Side-chain swaps in a minibinder against a GCN5-related N-acetyltransferase

The target is a bacterial GCN5-related N-acetyltransferase.

Target sequence: MVGDGFHIELLGAQDRGAFCSGVDALDRYFRERVTQDVRRRVSNCFVLLDAENQVAGYYTFAAAGIPLTDLPESLTKRLPRYPSLPAGLIGRLAVERRYQRRGLGALLVVDAVARALRAEPAIYALVVDAKDEHAAAFYARLGFHRFTSQSNRLFIPISEIAKRLSGQEK

Starting binder: QENFFGDENSEDEEKFMKFLRKLFLEFIKKILKRGGKISEEELQELQKSFLRRIEEKYEELFER

Computed backbone of the complex, before any changes:
């Protein structure tokens, strides 16, 4: 427990005033709007706290749908023909500026996968909204796929992660 | 001032990203083996291990 000092928890009474990712829209959302979204059940928010209990990062997590027509046919040909598949959406993800480029974004995505697997509603895939091409490249390097019709939205089916780990499909 | 023009350091950054992808998949595998049964405490221990591993690799590549 003592070794890392970092932990992730639901947004509550944490002090958000000093949080700065360097992306003004993400910072203002976190400071000024996320609590209302949580209260309205539009999204949940998870925060990464450092050893001094300062916010080192956050992500938002909400239910979403993936239209079946947005997925590549190679993925959908063995799926049921439902109009939409259930997904967990990482709508926003930001890391405090002094902690950037150290893999903490990936830690937050690992947390989201774990929470998707623990969710009582079924979740077929994670979906992310990347704010720009740099963020999209980060998710692509982790194994997310671009949607065929959208440039900066990416997804990864949870079953695909399992297949990669089993070595059945490369 | 936000100098993200680190494309010139891309070789060490590429090594770090390759490590990060491998570690990400390794930890997802551990979570999948537990399925929905992973407790919050177990998840926190996995996350601490993940963080420790990435910080060690970061120091190896960038702080020598």
């Amino acid at each position: 427990m003592v070794g890392d000092g970092f932990h992730i928890e639901l947004l509550g009474a944490q002090d958000r005033g000093a949080f700065c990712s360097g992306v003004d829209a993400l910072d203002r959302y976190f400071r000024e709007r996320v609590t209302q979204d949580v209260r309205r059940r539009v999204s949940n928010c998870f925060v990464l706290l450092d050893a001094e209990n300062q916010v080192a990062g956050y992500y938002t997590f909400a239910a979403a749908g993936i239209p079946l027509t947005d997925l590549p046919e190679s993925l959908t040909k063995r799926l049921p023909r439902y109009p939409s598949l259930p997904a967990g959406l990482i709508g926003r993800l930001a890391v405090e500026r002094r902690y950037q480029r150290r893999g903490l974004g990936a830690l937050l995505v690992v947390d989201a996968v774990a929470r998707a697997l623990r969710a009582e509603p079924a979740i077929y895939a994670l979906v992310v909204d990347a704010k720009d091409e740099h963020a999209a490249a980060f998710y692509a390097r982790l194994g997310f796929h671009r949607f065929t019709s959208q440039s900066n939205r990416l997804f990864i089916p949870i079953s695909e992660i399992a297949k990669r780990l089993s070595g059945q499909e490369k | 001032q936000e100098n993200f023009f680190g494309d010139e350091n891309s070789e060490d950054e590429e090594k770090f990203m390759k490590f990060l992808r491998k570690l990400f998949l390794e930890f997802i595998k551990k979570i999948l083996k537990r399925g929905g049964k992973i407790s919050e405490e177990e998840l926190q221990e996995l996350q601490k291990s993940f963080l420790r591993r990435i910080e060690e690799k970061y120091e190896e590549l960038f702080e020598r």

All structures and changes in binding here are computed, not measured.

Round 1 makes E2L, K48R and F50Q in the starting binder, the first incumbent. Glu2, in the opening loop, has no settled partner. On helix 2, Lys48 grazes target Met1, and Phe50 rests on target Ala106, Leu107 and Val110. The predicted effect on binding is strongly detrimental, so the incumbent stays. Leu2 reaches target Leu93 and Phe138, and Arg48 skims target Asp4 and Phe6, but Gln50 only brushes Leu107 and Val110. Trading a ring for a polar amide on this hydrophobic patch is a plausible cause.

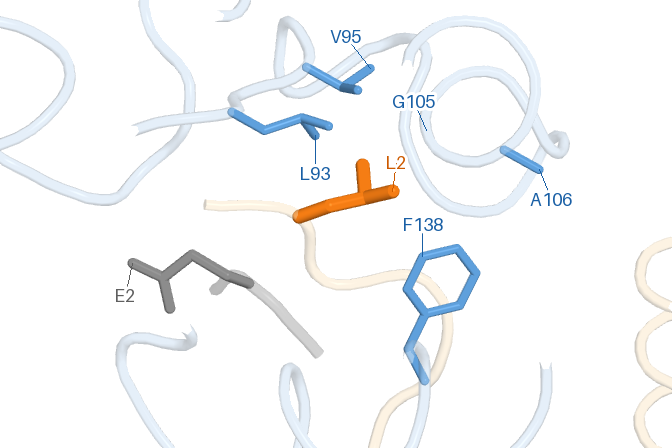
E2L, with the old binder overlaid on the new pose, the old side chain gray, the new one orange, and target residues including Leu93 and Phe138 blue. In every panel, a dashed line is a polar contact in that particular model; the text counts only contacts that most of the models share.

Round 2 tries G36A and Y58W. Gly36, between the helices, lightly touches target Leu117 and Arg118, while Tyr58 on helix 2 lies against target Arg102. The modelled interface is likely equal to the incumbent's, and neither swap is kept. Ala36 remains marginal, and Trp58 adds target Arg101. A larger ring against these flexible side chains seems to offer little.

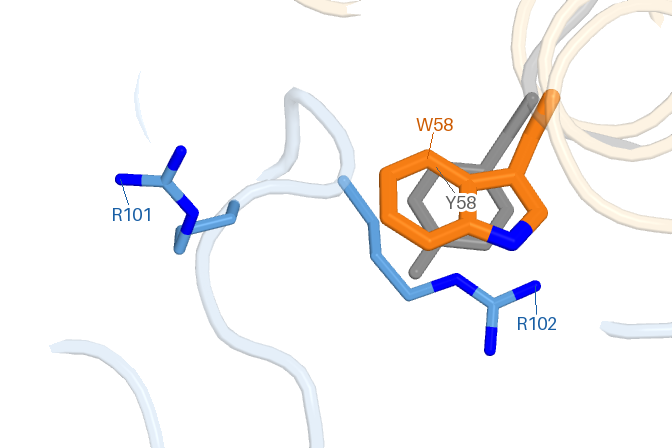
Y58W beside target Arg101 and Arg102.

Round 3 puts Q47L, I54K and E55N into helix 2. Gln47 touches target Leu107 and hydrogen-bonds to target Asp111, Ile54 sits on target Gly103, and Glu55 has no lasting contact. The variant is predicted to be the stronger binder and becomes the incumbent. Leu47 gives up the hydrogen bond but nestles among target Ile8, Leu107, Val110 and Asp111. Lys54 runs along target Arg102, Gly103 and Leu104, hydrogen-bonding to the Arg102 backbone, and Asn55 brushes the target's N-terminus. Better hydrophobic burial and the new backbone bond may both help, though their shares cannot be separated.

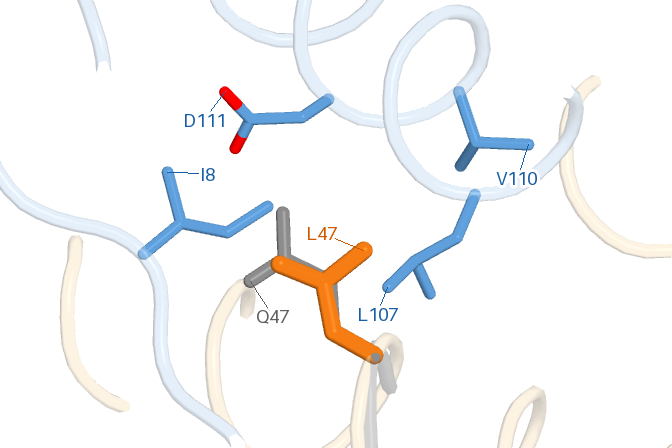
Q47L among target Ile8, Leu107, Val110 and Asp111.

Round 4 makes I28S and K33A on helix 1. Ile28 contacts target Val110, Val113, Ile161 and Leu165, whereas Lys33 has no regular partner. Predicted engagement with the target likely remains steady, and the incumbent is retained. Ser28 keeps Val113 and Ile161, and Ala33 stays unengaged. Binder Phe24 now also reaches target Val113, which may offset the smaller side chain.

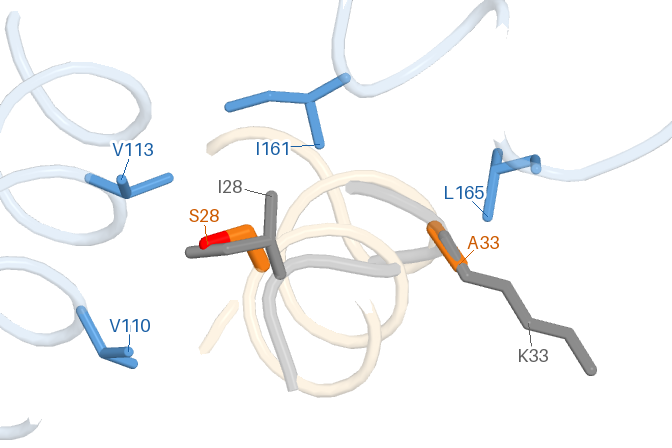
I28S and K33A, with target Val110, Val113, Ile161 and Leu165.

Round 5 pairs I38L with L51A. Ile38, in the connecting loop, meets target Arg118 through packing and a backbone hydrogen bond. Leu51 on helix 2 leans on target Gly3 and Phe6. The computed effect on binding is favorable, and both swaps carry forward. Leu38 keeps only the hydrogen bond, and Ala51 still touches Phe6. Binder Leu47 and Lys48 now reach that ring too, and binder Asn55 bonds to the backbone of target Val2. The smaller residue at 51 may let the target's N-terminal segment settle closer.

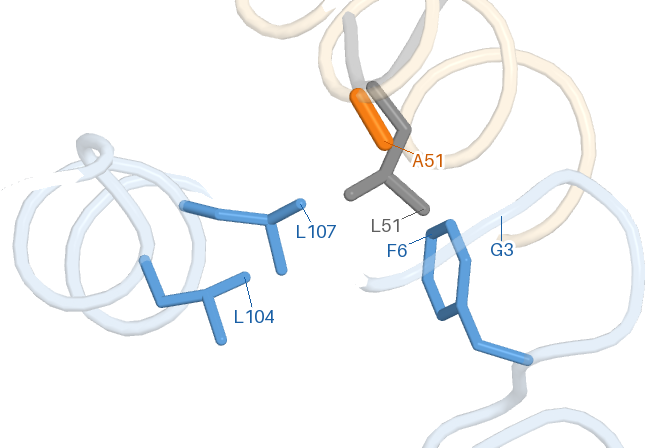
L51A near target Gly3, Phe6, Leu104 and Leu107.

Round 6 tries E14Q and A51G. Glu14 on helix 1 forms a salt bridge with target Arg141, and Ala51 sits against target Phe6. The modelled interface is likely far worse than the incumbent's, and the swaps are dropped. Both new residues hardly reach those partners, and binder Leu47 loses target Val110. Glycine removes the remaining methyl group and tends to destabilize helices, which could explain the loss, although the broken salt bridge may contribute.

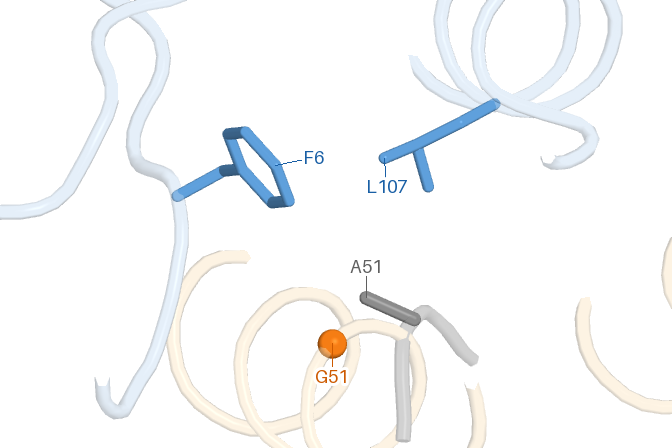
A51G beside target Phe6 and Leu107.

Round 7 combines L25F, I28S and K29A on helix 1. Leu25 and Lys29 touch target Leu165, and Ile28 meets target Val110, Val113 and Ile161. The variant is predicted to bind neither more strongly nor more weakly, so it is set aside. Phe25 spreads over target Gly143, Ile156, Ile161 and Arg164, Ser28 loses Val110, and Ala29 keeps Leu165. Since I28S is also tolerated in round 4, the added ring appears to bring little.

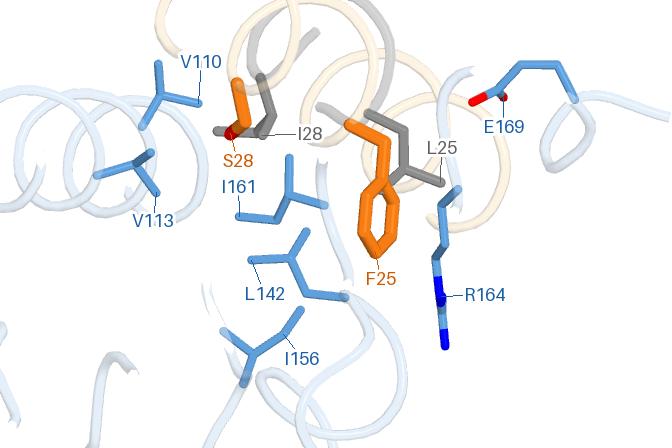
L25F and I28S, with target residues including Val110, Val113, Ile156, Ile161 and Arg164.

Round 8 makes K29A and K48R, replacing lysines that lie on target Leu165 and Phe6, respectively. Engagement likely holds steady in the model, and the incumbent stays. Ala29 still meets Leu165, while Arg48 keeps Phe6 and adds a hydrogen bond to the backbone of target Asp4. That bond may do little more than replace one to water. The result also makes K48R an unlikely culprit in round 1.

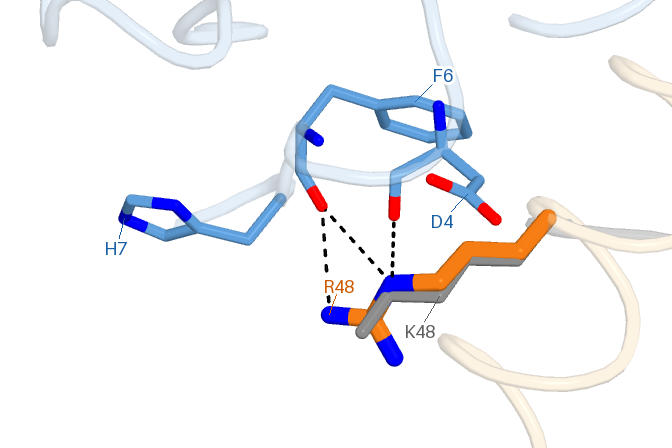
K48R beside target Asp4, Phe6 and His7.

Round 9 tries Q44M and F50Y on helix 2. Gln44 hydrogen-bonds to the backbone of target Ile8, and Phe50 covers target Ala106, Leu107 and Val110. The expected effect on binding is severely detrimental, and neither swap is kept. The variant cannot be placed reliably on the target, so its contacts are unknown. Methionine cannot reproduce the amide's hydrogen bond, and a tyrosine hydroxyl may be costly to bury; either could matter.

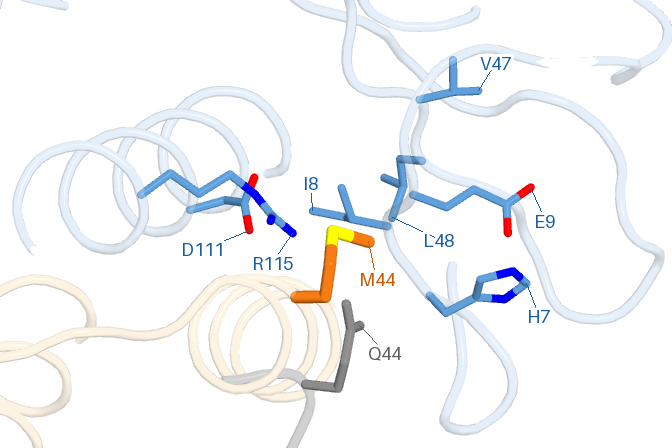
Q44M overlaid on the earlier design's pose, near target residues including Ile8, Asp111 and Arg115.

Round 10 brings together L32I, Q44N and F50M. Leu32 on helix 1 contacts target Leu117 and Ala162, Gln44 bonds to target Ile8, and Phe50 occupies its hydrophobic patch. The computed interface is likely much poorer than that of the incumbent, which stays. Ile32 keeps its partners and adds target Ile161. The shorter Asn44 loses the backbone bond and only grazes target Phe6, while Met50 retains just target Leu107. The helix 2 swaps therefore look the likelier causes.

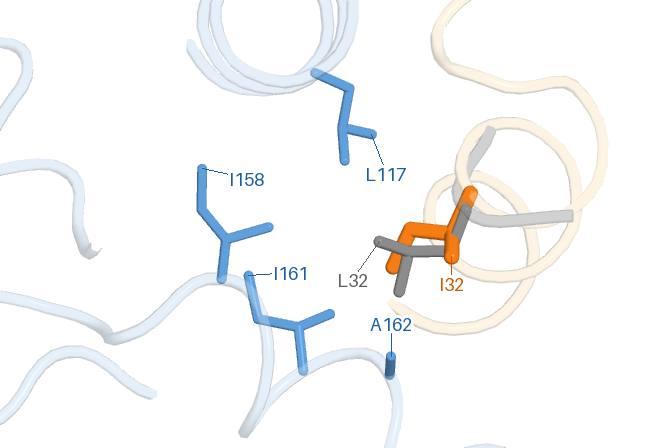
L32I among target Leu117, Ile158, Ile161 and Ala162.

Round 11 makes E2R and R21F. Glu2 has no stable contact. Arg21 on helix 1 hydrogen-bonds to the backbone of target Arg141 and sits near the like charge of target Arg164. The variant is predicted to be by far the weaker binder and is discarded. No dependable bound arrangement emerges to explain why. The arginine's hydrogen bond may be worth more than relief from repulsion, or Arg2 may be unwelcome near an arginine-rich surface.

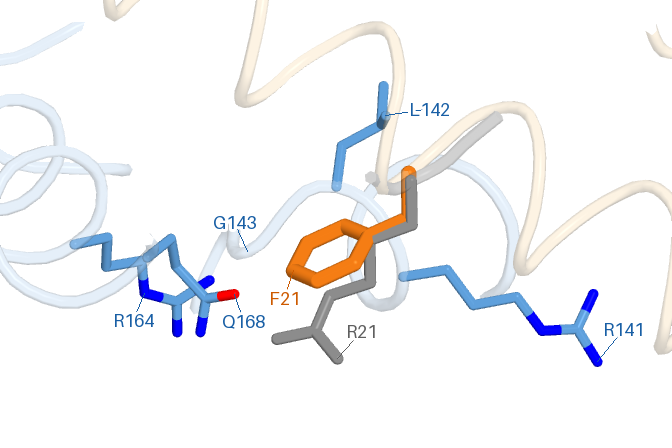
R21F near target Arg141, Leu142, Gly143, Arg164 and Gln168.

Round 12 tries E2S, L32I and F50I. Glu2 is unengaged, Leu32 touches target Leu117 and Ala162, and Phe50 spans target Ala106, Leu107 and Val110. Predicted engagement likely fades sharply, leaving the incumbent in place. Ser2 hydrogen-bonds to target Asp129 and Tyr139, and Ile32 keeps the same partners. Ile50, however, scarcely reaches Leu107, and binder Lys48 and Asn55 lose their holds on target Phe6 and Val2. A short, branched side chain probably cannot cover what the flat ring does.

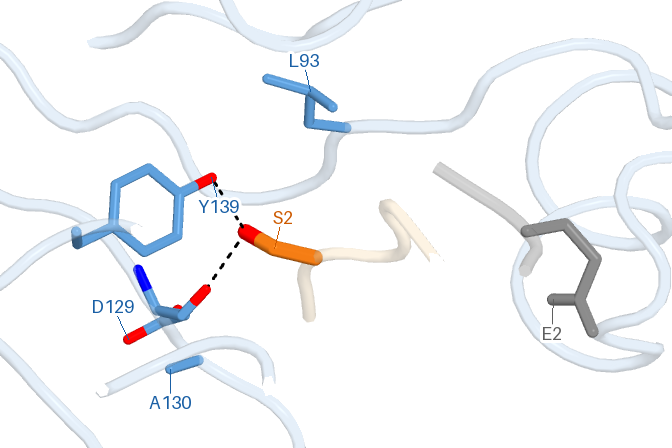
E2S, with the old binder overlaid on the new pose, near target Leu93, Asp129, Ala130 and Tyr139.

Round 13 combines F5Y, F16Y and M17V. Phe5 in the opening loop touches target His134. On helix 1, Phe16 lies on target Arg102 and Gly103, and Met17 on target Phe138 and Arg141. The predicted effect on binding is neutral, and the swaps are not adopted. Tyr5 shifts to target Arg101, Tyr16 hydrogen-bonds to the Arg102 backbone, and Val17 keeps only Arg141, so gains and losses may cancel. Binder Glu14 also loses its salt bridge, hinting that glycine is the larger problem in round 6.

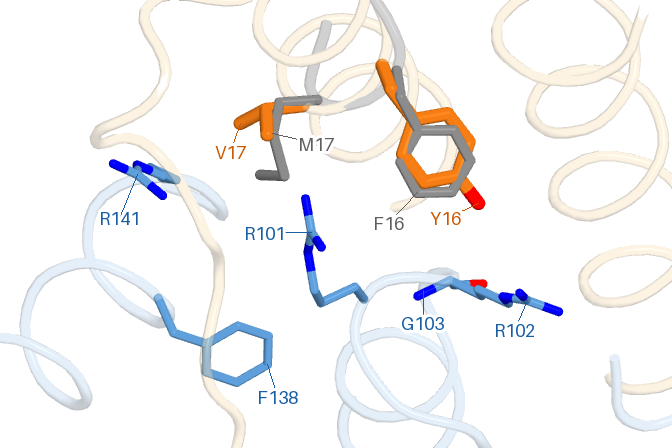
F16Y and M17V, with target Arg101, Arg102, Gly103, Phe138 and Arg141.

Round 14 puts F24L, F27G and I28Q into helix 1. Phe24 sits against target Val109, Val110 and Leu142, Phe27 skims Val110, and Ile28 meets target Val110, Val113 and Ile161. The modelled interface is likely far inferior to the incumbent's, and the variant is dropped. Its placement is too uncertain to give contacts. Removing both rings while adding a glycine and a polar residue plausibly erodes the hydrophobic face and the helix beneath it.

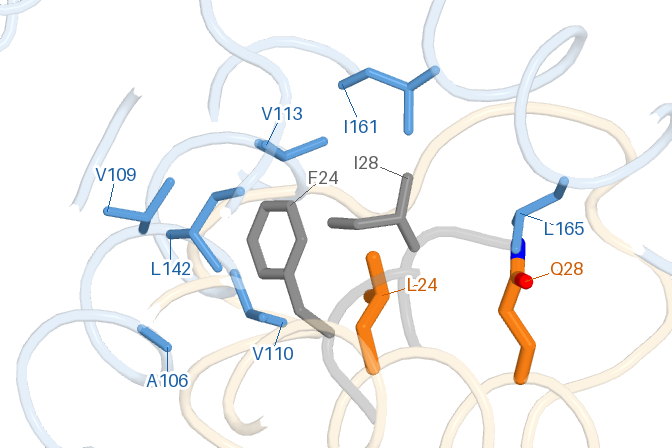
F24L and I28Q overlaid on the earlier design's pose, near target residues including Val109, Val110, Val113 and Leu142.

Round 15 makes L20G, F27D and K48R. Leu20 on helix 1 rests on target Gly103 and Ala106, Phe27 brushes target Val110, and Lys48 lies on target Phe6. The variant is expected to be a much weaker binder, and the incumbent stands. Again there is no trustworthy pose to inspect. With K48R tolerated in round 8, suspicion falls on the glycine and aspartate, which both remove hydrophobic bulk and suit a helix poorly.

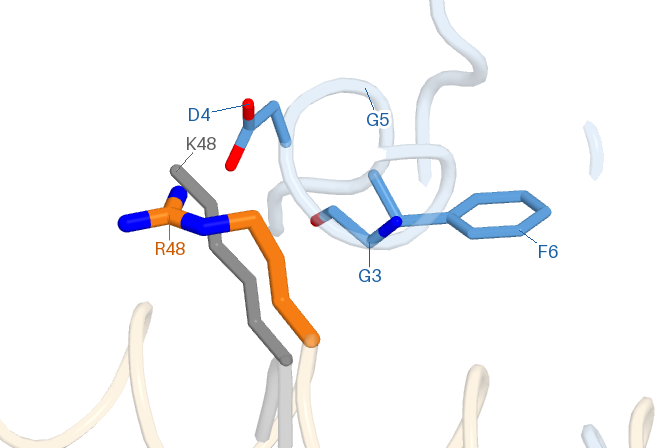
K48R near target Gly3, Asp4, Gly5 and Phe6.

Round 16 pairs N3H with F27L. Asn3 in the opening loop makes glancing contact with target Gln100 and Arg101, as Phe27 does with target Val110. Computed engagement likely fades steeply, and neither swap is kept. Neither new residue holds a lasting contact, and binder Leu20 loses target Ala106. These small changes do not explain so large a drop. Phe27 may support the binder's own fold, but no variant isolates it.

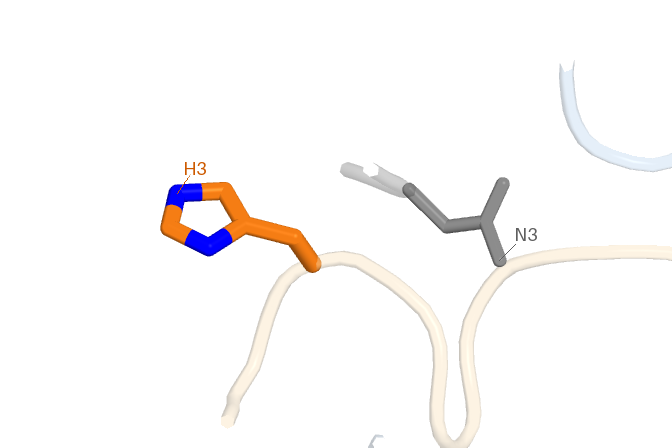
N3H, with the old binder overlaid on the new pose and no target residue near enough to draw.

The best design overall is the round 5 incumbent, which carries I38L, Q47L, L51A, I54K and E55N. It is predicted to bind better than the start, with a confidently modelled interface.

Final binder: QENFFGDENSEDEEKFMKFLRKLFLEFIKKILKRGGKLSEEELQELLKSFARRKNEKYEELFER

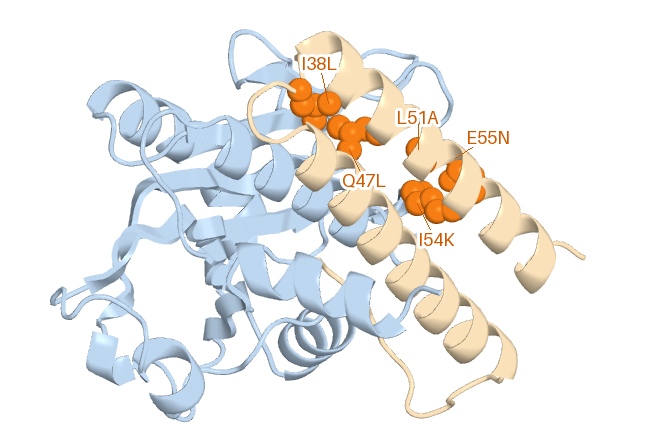
The final complex, with the target pale blue, the binder pale orange and side chains that differ from the start as orange spheres.

The predictions favor a hydrophobic face against the target helix that runs through Ala106, Leu107, Val110 and Ala114, supplied by binder Leu20, Phe24, Ile31, Leu43, Leu47 and Phe50. Because swaps come in groups, preferences at single positions are inferences. Phenylalanine at 50 has the most support, since variants with glutamine, tyrosine, methionine or isoleucine there all fare far worse. The favored helix 2 also has leucine at 47, a small alanine at 51 beside target Phe6, and polar side chains that reach the target backbone: Gln44 to Ile8, Lys54 to Arg102 and Asn55 to Val2. Around this core, binder Glu13, Glu14 and Glu40 pair with target arginines, and binder Arg21 bonds to the backbone of target Arg141.

The predictions disfavor designs that put glycine into the helices, replace binder Phe27 despite its slight contact, or gain contacts at binder position 2 while giving up the core. Serine at 28 and alanine at 29 appear tolerated, while larger side chains at 25, 48 and 58 add contacts without an evident gain in predicted binding.